A surface that mixes charged and nonpolar side chains poses a problem of fit: a binder must cover the hydrocarbon without stranding the charges. The target here, a 4Fe-4S ferredoxin-type domain-containing protein from a Dependentiae bacterium, offered such a surface on its helices. The binder was a 91-residue minibinder that met it with two helices. All structures and outcomes below were predicted by a model, and no binding was measured.

Target: MVMIPRALSNLVDVCNACILSCKRCIEAADECDKSSSSDECESGREFFIEASQQCIKDCELCIKICEEMIIQFNNDKHMSADDLEVLHRGVKTLGECVRICKESLDRCERNVECKTASRAAGAICDDAIKACDEWVELCEKHDSAHSARNL

Starting binder: RRRRRRRRRLRRLRRYRDRAFDDYLRFFTQLSDYVLRVLHANRYSGSDSSRYAEDIIERLRREMNDALRRFLRVEEKYRRRRRRRRRAEAA

Here is the predicted structure of the unmutated complex.
Amino acid sequence: MVMIPRALSNLVDVCNACILSCKRCIEAADECDKSSSSDECESGREFFIEASQQCIKDCELCIKICEEMIIQFNNDKHMSADDLEVLHRGVKTLGECVRICKESLDRCERNVECKTASRAAGAICDDAIKACDEWVELCEKHDSAHSARNL
Amino acid sequence: RRRRRRRRRLRRLRRYRDRAFDDYLRFFTQLSDYVLRVLHANRYSGSDSSRYAEDIIERLRREMNDALRRFLRVEEKYRRRRRRRRRAEAA
């Protein structure tokens, strides 16, 4: 049966995209925080707005894919309670990332306390990356166990 | 004056990298949207993915991965040039 490995491959794909988008958001937040001249501040604000918009979209897609997989795994009874807890914990972390990035995006679009707001978004993006890394590790664990049985 | 030229070249490379990343994200979004529709349909029908859907997913993943590889090449160029600029400015 190859359905579980394909579902895990789909989750890995969205996790990788989410990790890359979160890293870009952290880069943008760092540039915004370090900016000092008027030109640098405007450039950093624009970069952060673009990066945070994409980070929100990718985190939302990642949550949606994970939630569909949790439903499928429960129906097929392929995951332990510990594995499901890792997935649920990650959904909470990514949901918090979406919430904070939306608040930070709004402040930066209004040009109100954007440096402070971008710093907050950068911090939660670090947590989102860790959550996605945990999901990738979980997927790799299940993929290795599945491959070994099929040999 | 050398610093200004290096900074301008680095900004152009970063914009090129960002465009390559946007390409990757477009293919990723196409794949992710399709996967969600397939997972949702499988839940309501109670059936596994069709061979047709699996072929489409495989094609979309291949396109996404091709775009990802292009982005990673540009990202490596950007990071190498950024490191060289930082060393030159520290000297």

Each design was made by editing the binder in the baseline, the best design up to that point, and was compared with that baseline.

The first design put glycine in place of Ser32, a first-helix residue that grazed the target's Val14, Leu61 and Ile65. It came out far behind in the prediction and was dropped. No reliable binding pose emerged. Glycine can destabilize a helix, but serine's slight contacts did not explain so large a loss.

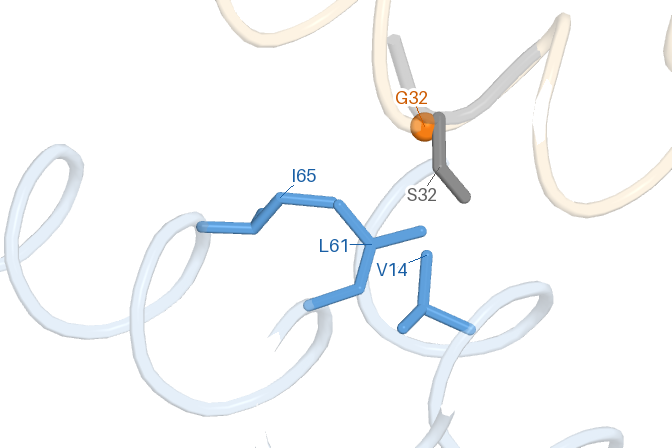
Glycine in place of Ser32 near Val14, Leu61 and Ile65, with the old side chain gray, the new residue orange and the target's residues blue. Here and below, any dashes link polar atoms that lie close in one sampled model; the text goes by what most predictions agree on, which may be fewer bonds.

Histidine then took the place of Thr29, on the same helix, which had no consistent contact with the target. This design came out ahead and became the baseline. Histidine hydrogen-bonded to the target's Gln54 and Asp58 and lay against Lys57. Its longer, polar side chain probably reached partners that threonine could not.

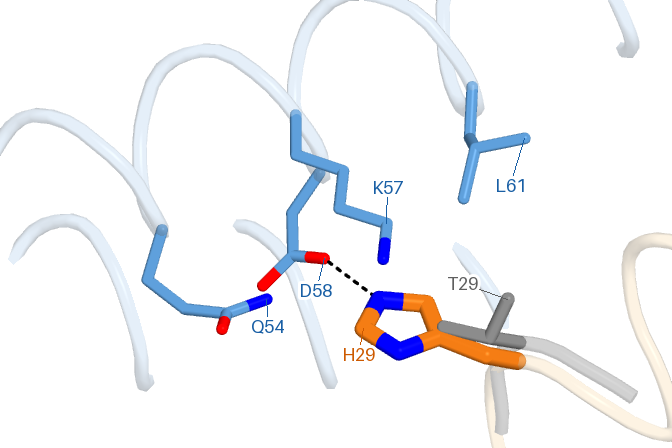
Histidine in place of Thr29, with the target's Gln54, Lys57 and Asp58.

Next came isoleucine in place of Phe28, whose ring rested on the target's Val14, Ala17 and Leu61. The prediction put this design ahead, and the edit was kept. Isoleucine held Val14 and Ala17 and exchanged Leu61 for Asp13, while the binder's Phe21 gained the target's Ser21. A smaller side chain may have let the helix settle differently.

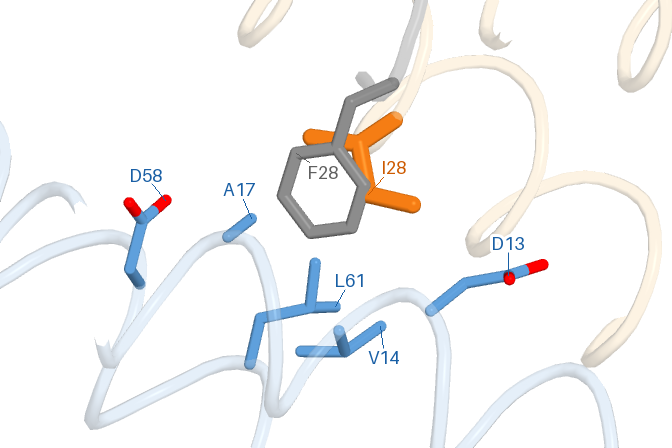
Isoleucine in place of Phe28, with the target's Asp13, Val14, Ala17 and Leu61.

One design combined glutamate in place of Arg7, which had no regular partner, with phenylalanine in place of Asn42, which brushed the target's Met3. It came out level, so the baseline stood. Glutamate found no partner either, and the ring's packing on the target's Met1 and Met3 brought no evident gain.

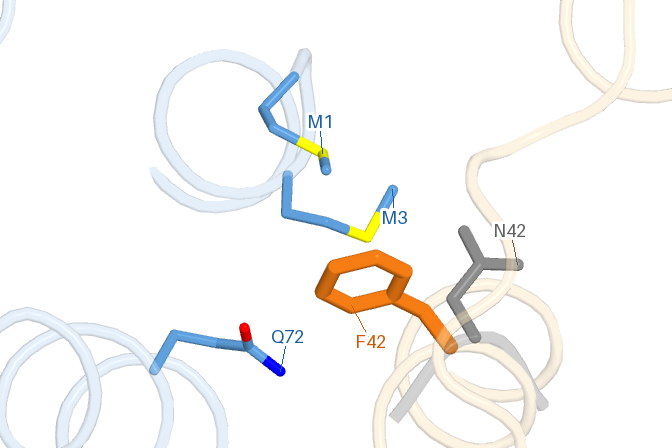
Phenylalanine in place of Asn42, with the target's Met1 and Met3.

Threonine was tried in place of Ser47, a loop residue with no lasting hold on the target. The prediction hardly moved, and serine stayed. Threonine likewise remained clear of the interface.

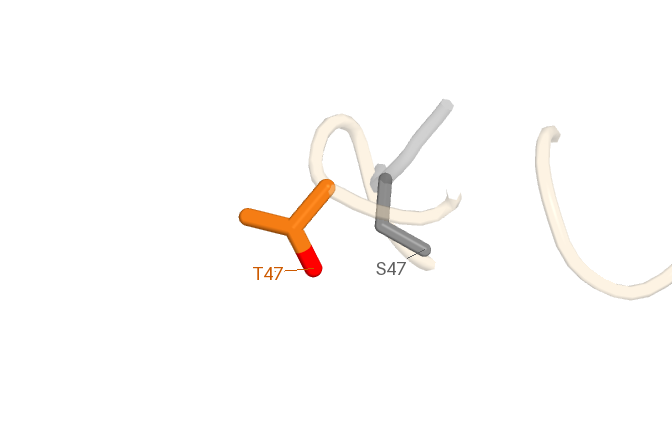
Threonine in place of Ser47, with no target residue near enough to draw.

Isoleucine in place of Leu25 altered a first-helix side chain that lay against the target's Gln54 and Asp58. The design drew level and was set aside. Both contacts persisted, suggesting that either branching pattern served.

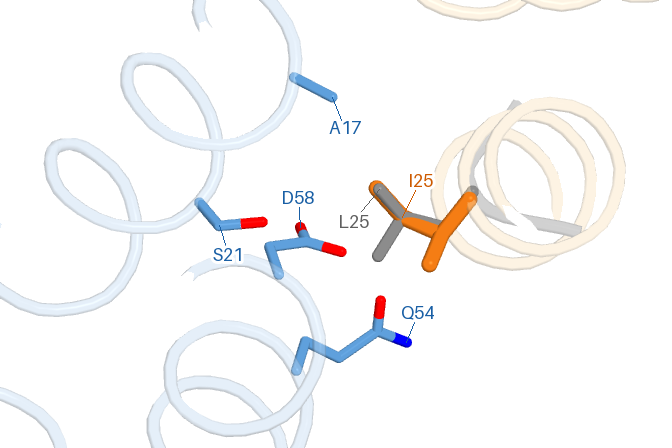
Isoleucine in place of Leu25, with the target's Gln54 and Asp58.

Farther along that helix, phenylalanine went in place of Leu39, which touched the target's Met3 and Glu68. This design came out neither ahead nor behind. The ring added the target's Arg6 and Ala7, but the wider coverage did not displace the baseline.

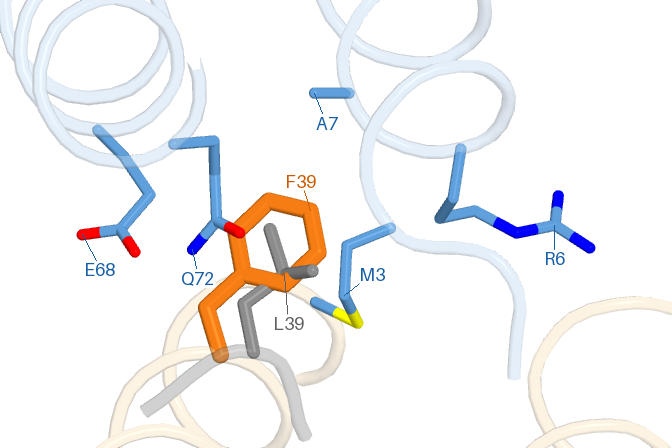
Phenylalanine in place of Leu39, with the target's Met3, Arg6, Ala7 and Glu68.

Histidine in place of Leu39 set a polar ring where leucine had met Met3 and Glu68. The result was a tie, and leucine remained. Histidine hydrogen-bonded to the target's Glu68 and Gln72, while other contacts came and went. The position seemed to accept quite different chemistries.

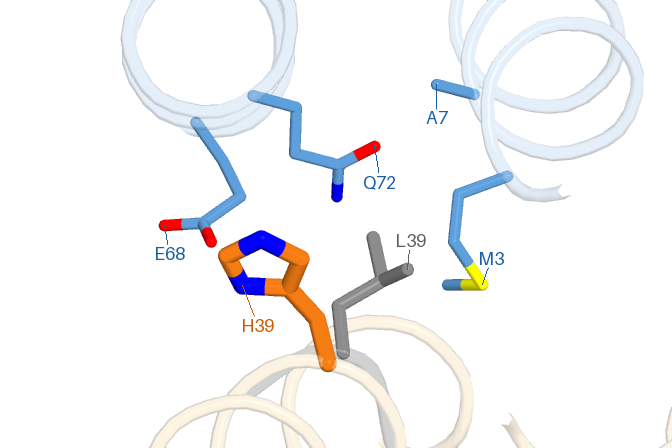
Histidine in place of Leu39, with the target's Glu68 and Gln72.

Valine was put in place of Asp22, which hydrogen-bonded to the target's Gln54 but sat near the like charge of Glu50. The design kept pace with the baseline without replacing it. Valine only skimmed both residues, so relief from repulsion may have offset the lost bond.

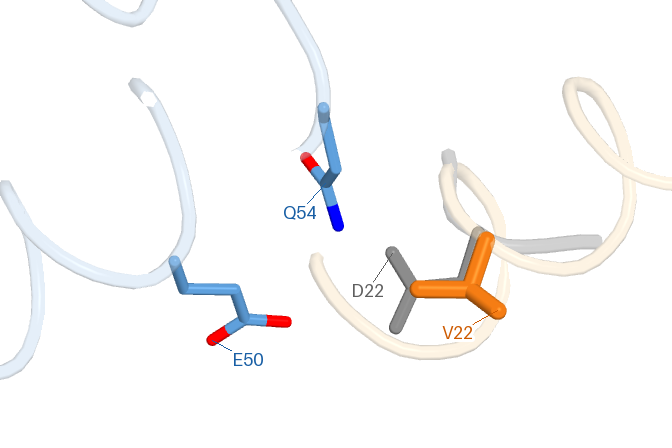
Valine in place of Asp22, with the target's Glu50 and Gln54.

Arginine in place of Tyr24 was paired with proline in place of Arg82. The tyrosine had covered the target's Ala17 and Leu20 and hydrogen-bonded to the Ala17 backbone, and Arg82, on the second helix, had formed a salt bridge with the target's Glu27. The design fell far behind and was discarded. The model could not place it with confidence. A charge on a nonpolar patch or a proline in a helix could each have been responsible.

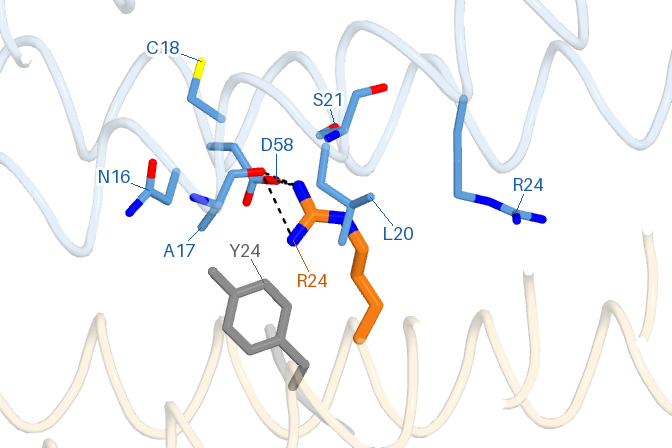
Arginine in place of the binder's Tyr24, with the target's Ala17, Leu20 and Arg24.

Another pairing put proline in place of Asp48, a loop residue just reaching the target's Met1, and lysine in place of Arg61, which hydrogen-bonded to the target's Ser9 and formed a salt bridge with Asp13. The prediction was essentially unchanged, and neither edit was kept. Proline made no regular contact, and lysine preserved both interactions, presumably by preserving the charge, although a few first-helix contacts lapsed.

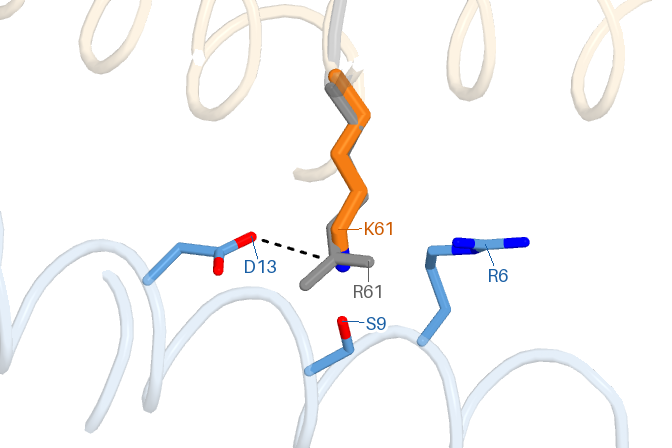
Lysine in place of the binder's Arg61, with the target's Ser9 and Asp13.

Glutamate in place of Asp18 came with leucine in place of Arg43. Both old residues formed salt bridges, Asp18 with the target's Arg24, close to Glu50, and Arg43 with Glu68. The design came out even and was not adopted. Glutamate kept its bridge, whereas leucine merely brushed the target's Gln72 and Asn75. The bridge to Glu68 thus appeared dispensable in this combination.

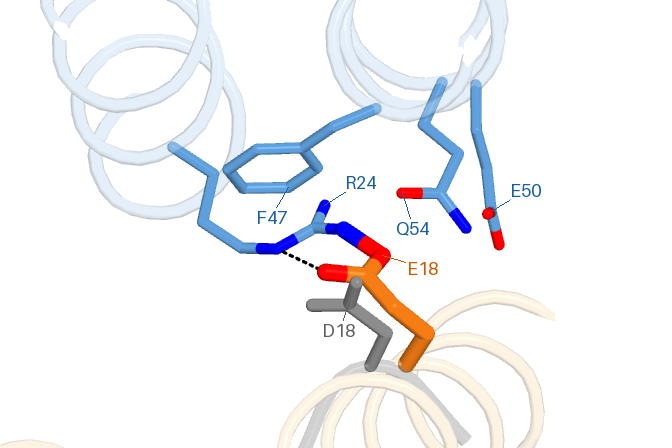
Glutamate in place of Asp18, with the target's Arg24 and Glu50.

Valine in place of Ile28 was combined with glycine in place of Ser32. Isoleucine had touched the target's Asp13, Val14 and Ala17, and serine by now hydrogen-bonded to Asn10 and rested on Leu61. The pair came out ahead and formed the new baseline. Valine retained Val14 and Ala17, glycine lay lightly by Leu61 and Ile65, and the binder's Leu31 regained a contact with Asp13. Two small residues one turn apart may have allowed a closer fit, though neither could be credited alone. The same glycine had fallen far behind alongside Phe28 and Thr29, so its effect apparently depended on its neighbors.

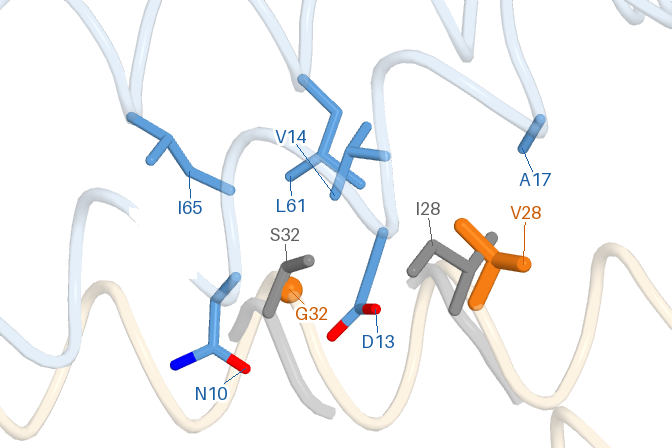
Valine in place of Ile28 and glycine in place of Ser32, with the target's Asn10, Val14, Ala17 and Leu61.

Serine was tried in place of Asn42, which in this baseline had no stable contact. The prediction did not separate the two designs, and asparagine stayed. Serine touched the target's Met3, to as little effect as phenylalanine earlier.

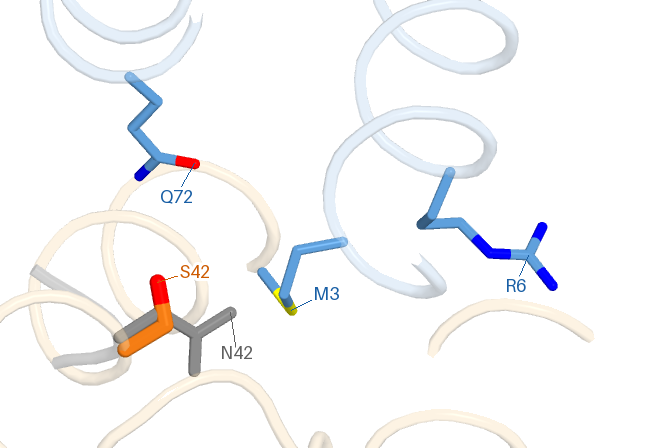
Serine in place of Asn42, with the target's Met3.

Phenylalanine in place of Tyr24 accompanied methionine in place of Val28. Tyrosine had supplied the hydrogen bond to the target's Ala17 backbone and covered Ala17 and Leu20, while valine sat on Val14 and Ala17. This design came out far behind and was abandoned. Phenylalanine kept the packing but lacked the hydroxyl for the bond, and methionine extended to the target's Asp58 and Leu61. The missing bond, the added bulk or both may have been to blame.

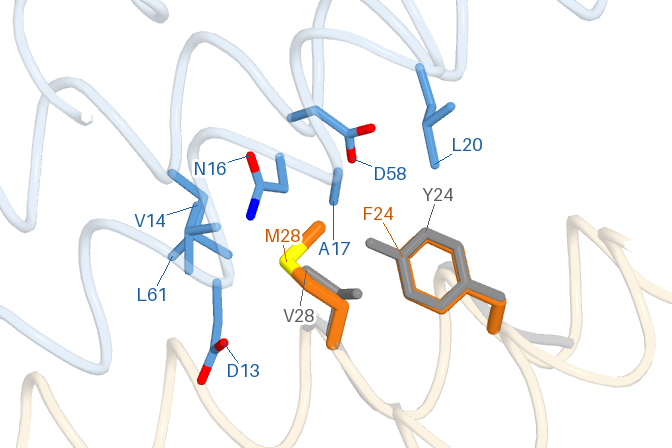
Phenylalanine in place of Tyr24 and methionine in place of Val28, with the target's Val14, Ala17, Leu20 and Leu61.

Isoleucine went in place of His40, which lay against the target's Glu68 and hydrogen-bonded to it. The outcome matched the baseline, which was retained. Isoleucine still packed on Glu68, so the hydrogen bond seemed to matter little.

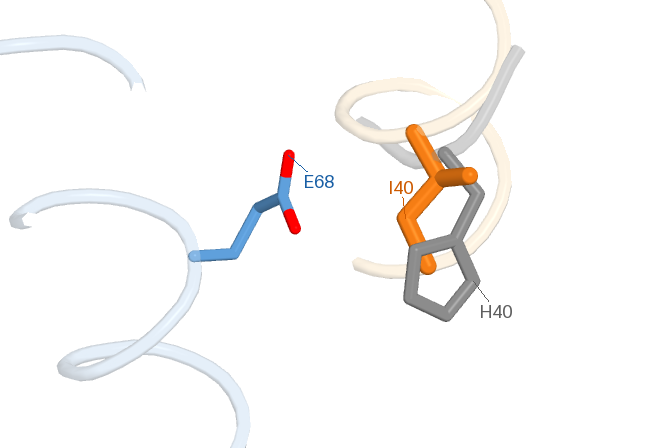
Isoleucine in place of His40, with the target's Glu68.

Glutamate in place of Arg86 reversed a second-helix charge that had no steady partner on the target. The design came out level and was not kept. Glutamate also found no partner, and the bridge from the binder's Arg82 to the target's Glu27 disappeared without apparent cost.

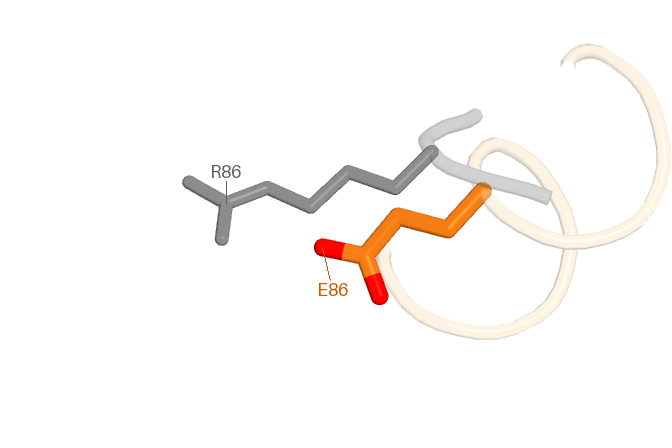
Glutamate in place of Arg86, with no target residue near enough to draw.

Threonine in place of His29 was joined by leucine in place of Arg85. Histidine had hydrogen-bonded to the target's Asp58 and packed against Lys57 and Leu61, while Arg85 had no regular contact. The prediction placed this design behind, and the baseline held. Threonine scarcely reached Leu61, and leucine stayed off the interface. Losing histidine was the likelier cause, given its earlier gain as a single edit.

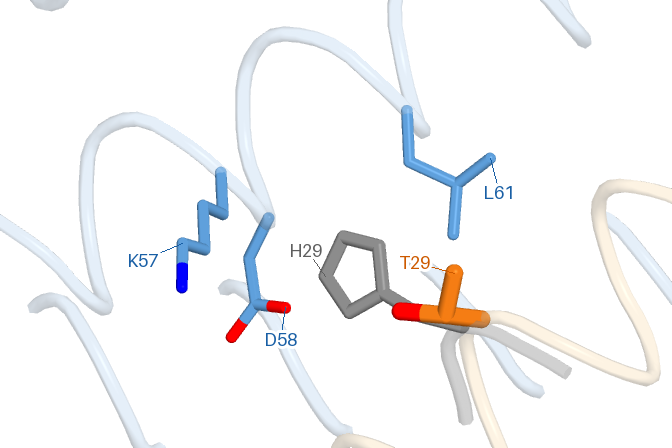
Threonine in place of His29, with the target's Lys57, Asp58 and Leu61.

The best design therefore carried Val28, His29 and Gly32. It came out far ahead of the start in the prediction, with a confidently modelled interface.

Final binder: RRRRRRRRRLRRLRRYRDRAFDDYLRFVHQLGDYVLRVLHANRYSGSDSSRYAEDIIERLRREMNDALRRFLRVEEKYRRRRRRRRRAEAA

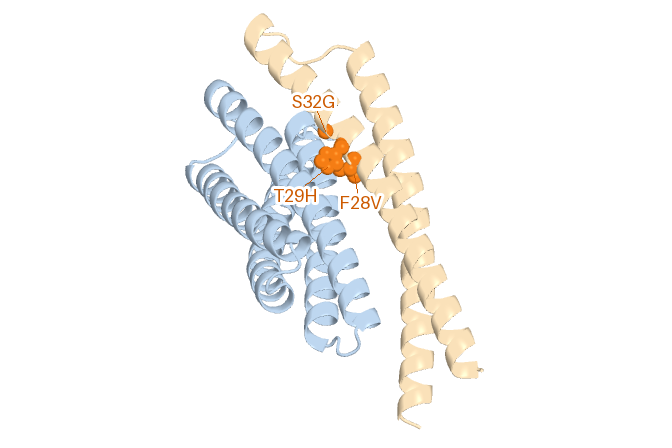
The final complex, with the target pale blue, the binder pale orange and the side chains that differ from the start as orange spheres.

The predictions favored attention to the middle of the binder's first helix. Position 28 did best with a compact, branched nonpolar residue over the target's Val14 and Ala17, and position 29 with histidine reaching Asp58 and Lys57. Glycine at 32 was favored only in the company of Val28 and His29. Tyrosine at 24, covering the target's Ala17 and Leu20 and bonding to the backbone, looked worth keeping, although it was never edited alone. Around this center, the binder's Phe21, Leu25, Val35 and Leu36 supplied packing, and its Arg14, Arg17, Asp18, Glu54 and Arg61 paired with opposite charges on the target.

Added contacts at binder positions 39 and 42 brought no predicted advantage, nor did edits in the loop. The predictions argued against bulk at 28, threonine at 29, glycine at 32 beside the original Phe28 and Thr29, and the two pairings that removed Tyr24, one of which also put proline in the second helix.